The binder covered a patch of strands and loops on a DUF5640 domain-containing protein from Bacteroidia. This surface combined a loop rich in proline and tyrosine with several hydrophobic strand residues and acidic loops. The binder, a helical miniprotein of 93 residues, met it mainly through its second helix.

Target sequence: MKRILFIFLAASISMLSSGSELEKIVGTWNYSTSYAPPGYDKGQLVFFEKEGKTAGQVKISGYAIDVKNLKYSEGTYSFIVTIDYQDIPVSFKLEGDKITGKASSPDGDLPIEAKKMTEPKE

Starting binder sequence: SLKEAFEKLAEEGDKIQELFKIADDDSKLVLFAIMFRFYALKYQYDKMVESGENDPDKIEKLKNKLKKKLSKMKEERRVLLRRILEKKLEENQ

Structure prediction before any mutation:
Amino acid sequence: MKRILFIFLAASISMLSSGSELEKIVGTWNYSTSYAPPGYDKGQLVFFEKEGKTAGQVKISGYAIDVKNLKYSEGTYSFIVTIDYQDIPVSFKLEGDKITGKASSPDGDLPIEAKKMTEPKE
Amino acid sequence: SLKEAFEKLAEEGDKIQELFKIADDDSKLVLFAIMFRFYALKYQYDKMVESGENDPDKIEKLKNKLKKKLSKMKEERRVLLRRILEKKLEENQ
Repeated sequence: MKRILFIFLAASISMLSSGSELEKIVGTWNYSTSYAPPGYDKGQLVFFEKEGKTAGQVKISGYAIDVKNLKYSEGTYSFIVTIDYQDIPVSFKLEGDKITGKASSPDGDLPIEAKKMTEPKE
Repeated sequence: SLKEAFEKLAEEGDKIQELFKIADDDSKLVLFAIMFRFYALKYQYDKMVESGENDPDKIEKLKNKLKKKLSKMKEERRVLLRRILEKKLEENQ
């Protein structure tokens, strides 16, 4: 009986840990890349709490695009953004106030970097 | 050569990128999708050059990928330019 309880508890902790890891990216992040046309080489990743879950938007060239399938697994955050019927998978690692990762296309991956936006009034 | 294949692709990319200057908002999203794929290939090329890769199978594979994408990008540019110009004609009526 107690051994079965420990198994269930470990599984529950794993699920809560994933949700806790998503909360760590909440905020606004200034992303940049060297591999994009002018006007698209900089923008923002915005993650926020909505209805007890973490949600996000990519802000690029005046557009705000909701992310889909935002999740965390084994040290990696991931989501999908759809532009012109093309799904763009994004994956990244969090190291303090920095995000390093990639956006994927059928033709290969592109590096992306982001830094958490600091409050200038503070 | 690999370099020549990339240079032709990059030249086509430059022509497509010029369309941002005249494109409407919907066409800019299409341009972004095309340029996103081009930059993915540019990254692969830059990494292969930086690493000093000399495996002939890997070099040939990337070269053929670039040639195939060049043909596709030329067609994409022609189609998209036509649509942009048609929309501009409508605006001038």

All structures and effects described here were computed, and none was confirmed by experiment. Each variant was built on and compared with the working design, the best one up to that point.

## Variant 1: L29Q

L29Q left predicted affinity about the same. In helix 2, the binder's leucine had rested against target Y63 and I83, whereas glutamine only grazed I83 and D84. Binder D25 also lost its backbone hydrogen bond to target Y63. This hydrophobic contact seemed dispensable, but the swap offered no gain and was dropped.

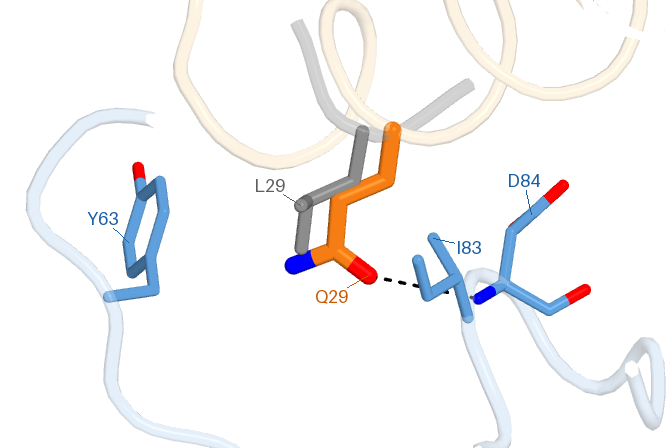
L29Q near target Y63, I83 and D84, with the old side chain in gray, the new one in orange and target residues in blue. In every panel, a dashed line is a polar contact in that particular model; the discussion ignores those that don't recur across predictions.

## Variant 2: A33K

With A33K, also in helix 2, predicted binding hardly changed. Alanine had scarcely reached target D84 and Q86; lysine lay against both and formed a salt bridge with D84. Binder R37 meanwhile lost its hydrogen bond to Q86, which may have offset the gain. Alanine stayed.

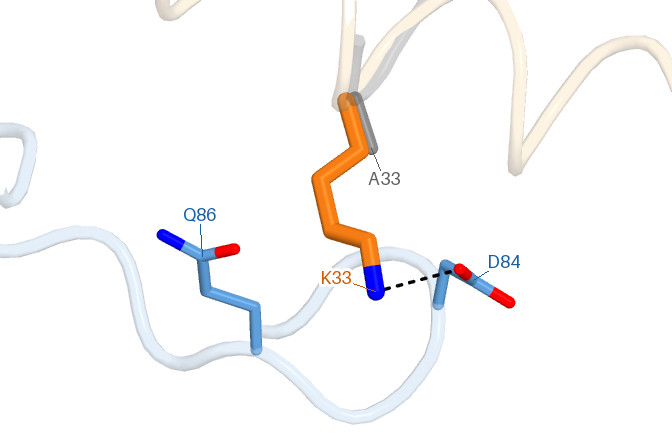
A33K beside target D84 and Q86.

## Variant 3: F20M

Predicted affinity held steady with F20M in helix 1. Methionine covered target P37 and Y40 as phenylalanine had, suggesting that a flexible hydrophobic side chain could stand in for the ring. The swap was not kept.

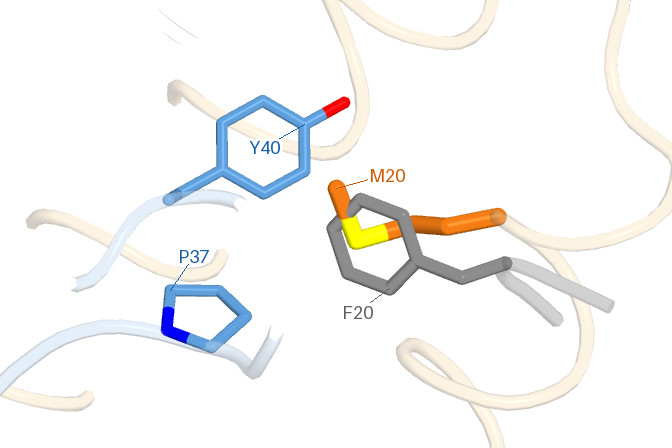
F20M against target P37 and Y40.

## Variant 4: K28Y and Y43F

Together, K28Y and Y43F in helix 2 were predicted to diminish binding. Lysine had only brushed target Y40 and Y63, while the new tyrosine packed against both and hydrogen-bonded to S61. However, binder D25 and L29 lost their hold on Y63, and F20 left target P37. At position 43, phenylalanine still met target Y35 and P111. Either crowding by the new ring or loss of the hydroxyl could have been responsible, and both swaps were discarded.

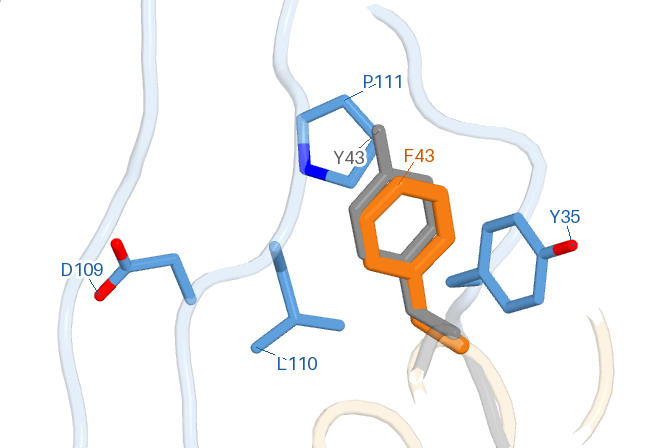
Y43F among target Y35, D109, L110 and P111.

## Variant 5: F36S and Q44H

Predicted affinity fell with F36S and Q44H. The phenylalanine, midway along helix 2, had sat against target I88, A103, S104, S105 and L110; serine managed only a faint touch on L110. Histidine lost the glutamine's hydrogen bond to the backbone of target D107 and found no lasting partner. Uncovering a largely hydrophobic patch was a plausible cause, although neither swap was tested alone. Both were set aside.

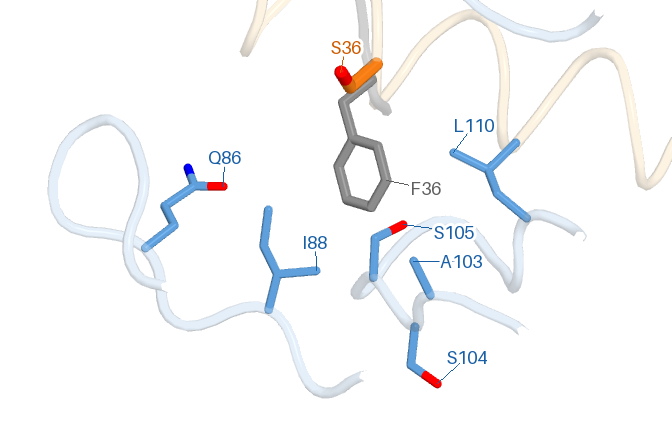
F36S facing target Q86, I88, A103, S104, S105 and L110.

## Variant 6: F32Y

F32Y in helix 2 was predicted to stabilize the complex. Tyrosine kept the ring's packing against target Y40, I60 and I83, while binder Y39 and A40 lost contact with target L110. No new hydrogen bond appeared for the hydroxyl, so the contacts left the gain unexplained. This variant became the working design.

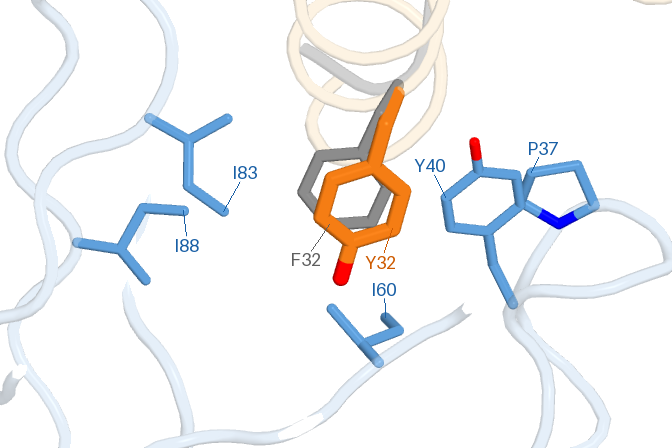
F32Y amid target P37, Y40, I60, I83 and I88.

## Variant 7: R37G and L66I

Pairing R37G with L66I had little effect on predicted affinity. The arginine in helix 2 had leaned on target Q86 and D107, and glycine made only passing contact with S105 and D107. Position 66, in helix 3, stayed clear of the target with either side chain. The arginine thus appeared to add little overall, but the pair was not adopted.

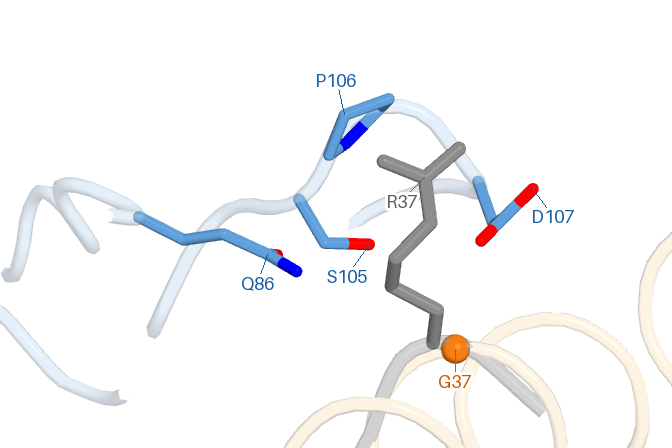
R37G near target Q86, S105, P106 and D107.

## Variant 8: Q17T and R37G

Q17T with R37G gave essentially unchanged predicted binding. In helix 1, glutamine had spanned target P37 and P38, while the shorter threonine reached only P38. Glycine again gave up the arginine's packing, and binder K69 replaced K65 against target D107. These contacts seemed to tolerate trimming, and the working design stayed as it was.

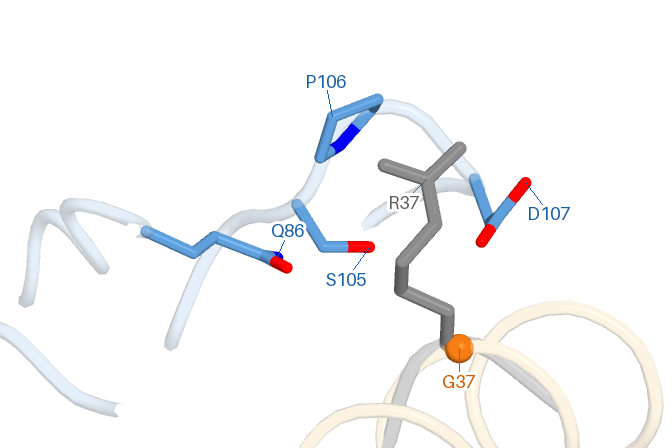
R37G with target Q86, S105, P106 and D107.

## Variant 9: Y39S

Predicted affinity was lower with Y39S. The helix 2 tyrosine had lain along target Y35, A36 and P37, whereas serine touched A36 and L110. Binder Q17 and F20 also came away from P37. Aromatic rings pack well against proline, and this one probably helped seat the binder on the loop. Tyrosine was retained.

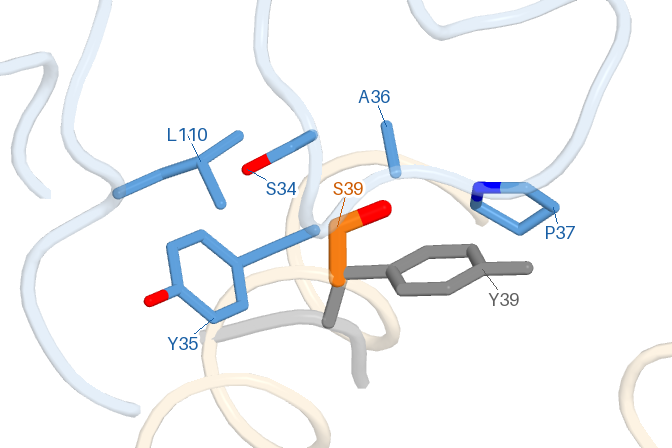
Y39S beside target S34, Y35, A36, P37 and L110.

## Variant 10: L41F and K42E

The helix 2 swaps L41F and K42E were predicted to destabilize the complex severely. Position 41 still touched target D107, and position 42 still touched Y35. However, binder Q44 lost its hydrogen bond to the D107 backbone, and K65 no longer packed on that residue. The bulkier ring may have disturbed this area, or the charge reversal may have suited an acidic surface poorly. Their effects could not be separated, and neither was kept.

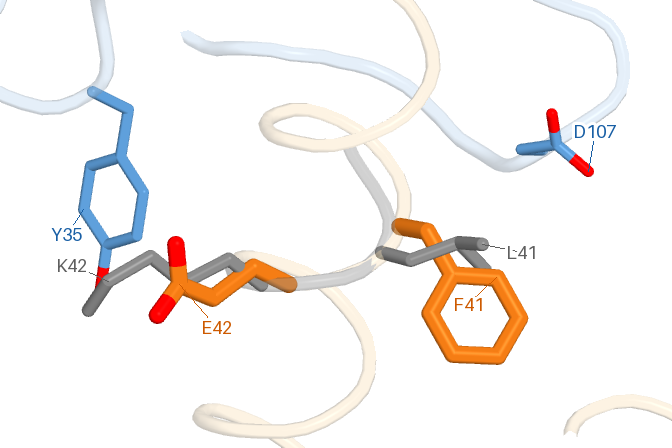
L41F and K42E with target Y35 and D107.

## Variant 11: A33R

A33R made no appreciable difference to predicted affinity. Like lysine earlier, arginine reached well beyond alanine to pack on target D84 and Q86 and form a salt bridge with D84. Such pairs can gain little because both charges must shed water. The working design was unchanged.

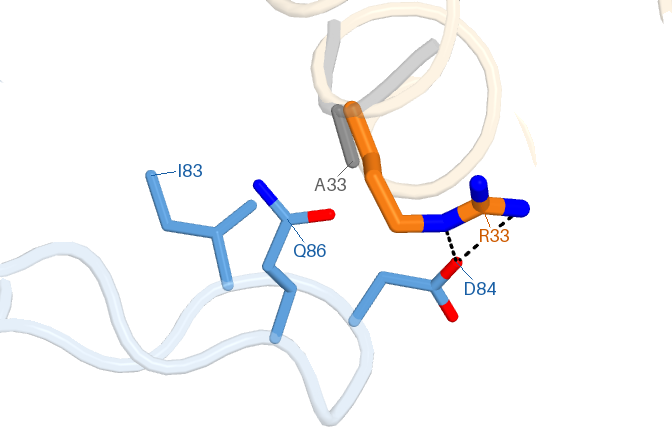
A33R beside target I83, D84 and Q86.

## Variant 12: L29Y and A40F

Predicted binding stayed level with L29Y and A40F in helix 2. Tyrosine kept leucine's contacts with target Y63 and I83 and added hydrogen bonds involving Y63 and the D84 backbone. Where alanine had met only target G108, phenylalanine spread across A103 to S105 and D107 to L110. Binder Q17 and F20 lost their proline contacts, however, so the larger rings may have traded one patch for another. Neither was carried forward.

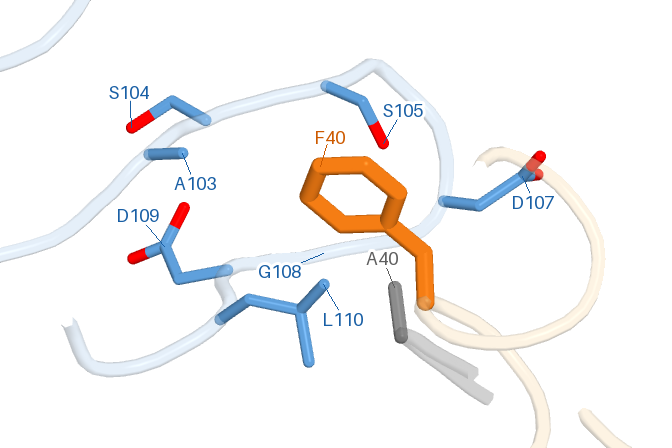
A40F over target A103 to S105 and D107 to L110.

## Variant 13: L66F

Predicted affinity fell sharply with L66F. Neither side chain at this helix 3 position made a lasting target contact, yet binder Q17 left target P37 and P38, and F20 left P37. Since the similarly sized isoleucine had been tolerated, the larger ring may have disrupted packing between the binder's own helices. Leucine stayed.

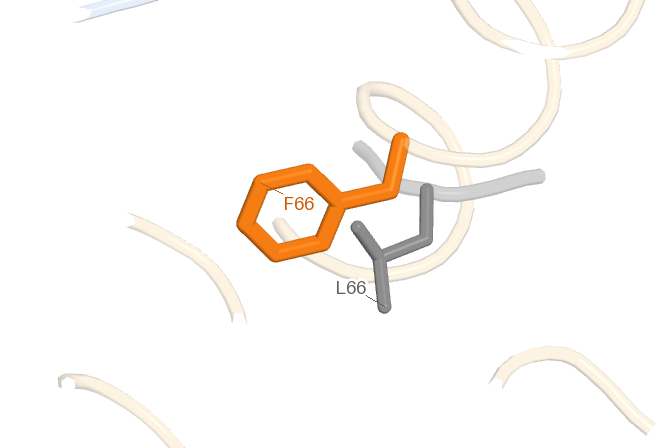
L66F, with no target residue close enough to be drawn.

## Variant 14: V49I

V49I neither raised nor lowered predicted affinity noticeably. Both residues at this helix 2 position stayed off the target, consistent with a conservative swap outside the interface. It was dropped.

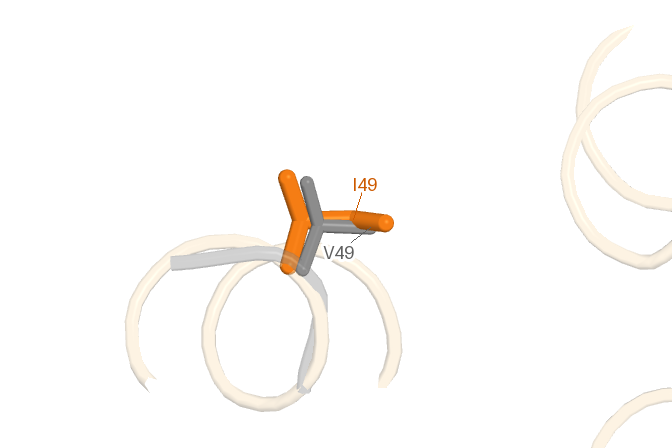
V49I, with no target residue near enough to show.

## Variant 15: A33N and M35R

Combining A33N and M35R in helix 2 was predicted to diminish binding. Unlike alanine, asparagine packed on target I83 and Q86 and hydrogen-bonded to the I83 backbone. Arginine took over methionine's contact with target P37, but binder Q17 and F20 lost theirs. A charge may have fitted poorly against that nonpolar ring, though the asparagine could also have contributed. Both swaps were discarded.

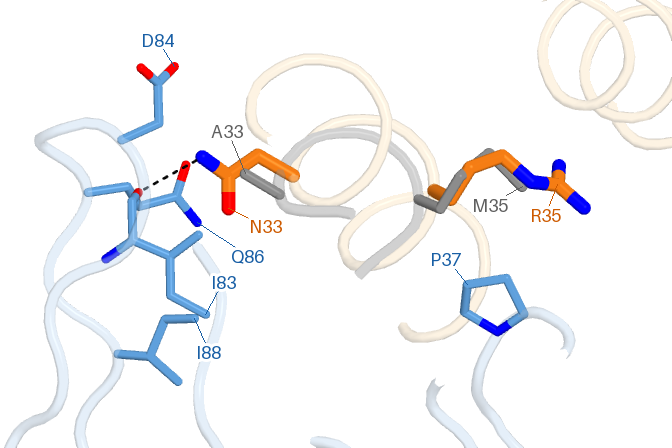
A33N and M35R with target P37, I83, D84, Q86 and I88.

## Variant 16: A33R and R37G

Predicted affinity rose when A33R and R37G were made together. R33 packed on target D84 and Q86 and formed the D84 salt bridge, while G37 gave up the old arginine's packing on Q86 and D107. Binder D25 gained packing on target Y63, and K69 on D107. Neither swap had helped in earlier variants. The positions lay one helical turn apart, so removing R37 may have spared R33 a like-charged competitor for the space by Q86. Both swaps were kept.

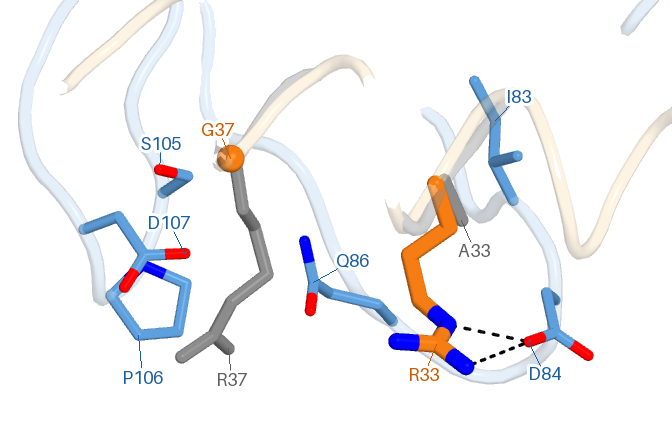
A33R and R37G with target I83, D84, Q86, S105, P106 and D107.

## The final design

The best design overall carried F32Y, A33R and R37G. Its predicted affinity was far higher than that of the starting binder, and its interface was modelled with confidence.

Final binder sequence: SLKEAFEKLAEEGDKIQELFKIADDDSKLVLYRIMFGFYALKYQYDKMVESGENDPDKIEKLKNKLKKKLSKMKEERRVLLRRILEKKLEENQ

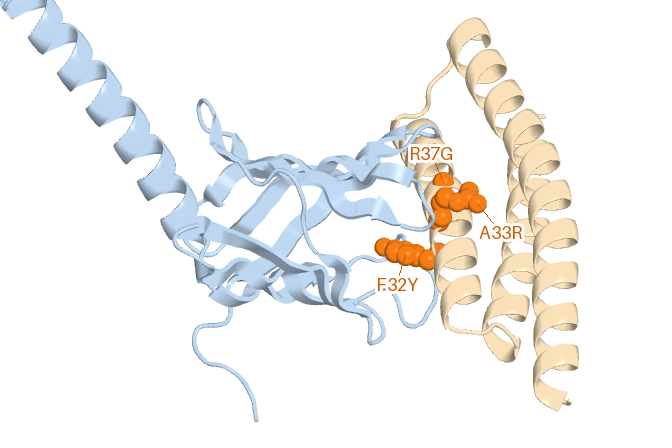
The final complex, with the target in pale blue, the binder in pale orange and side chains that differ from the start as orange spheres.

## What this target wants from a binder

The predictions favored aromatic side chains along helix 2: tyrosine at 32 against target Y40, I60 and I83, and tyrosine at 39 along target Y35 to P37. They also supported phenylalanine at 36 over target I88 and L110, though it was only replaced as part of a pair. Binder position 20 accepted either phenylalanine or methionine against target P37 and Y40.

Around this core, the predictions favored arginine at 33 facing target D84, in combination with glycine at 37. The final model also held target D107 through binder Q44 and K69, and target Y35 through binder K42, Y43 and D46.

The predictions argued against serine at 39, phenylalanine at 66, and the pairs L41F/K42E, F36S/Q44H, K28Y/Y43F and A33N/M35R. Extra contacts alone did not ensure higher predicted affinity, particularly when helix 1 lost its grip on the target's proline loop.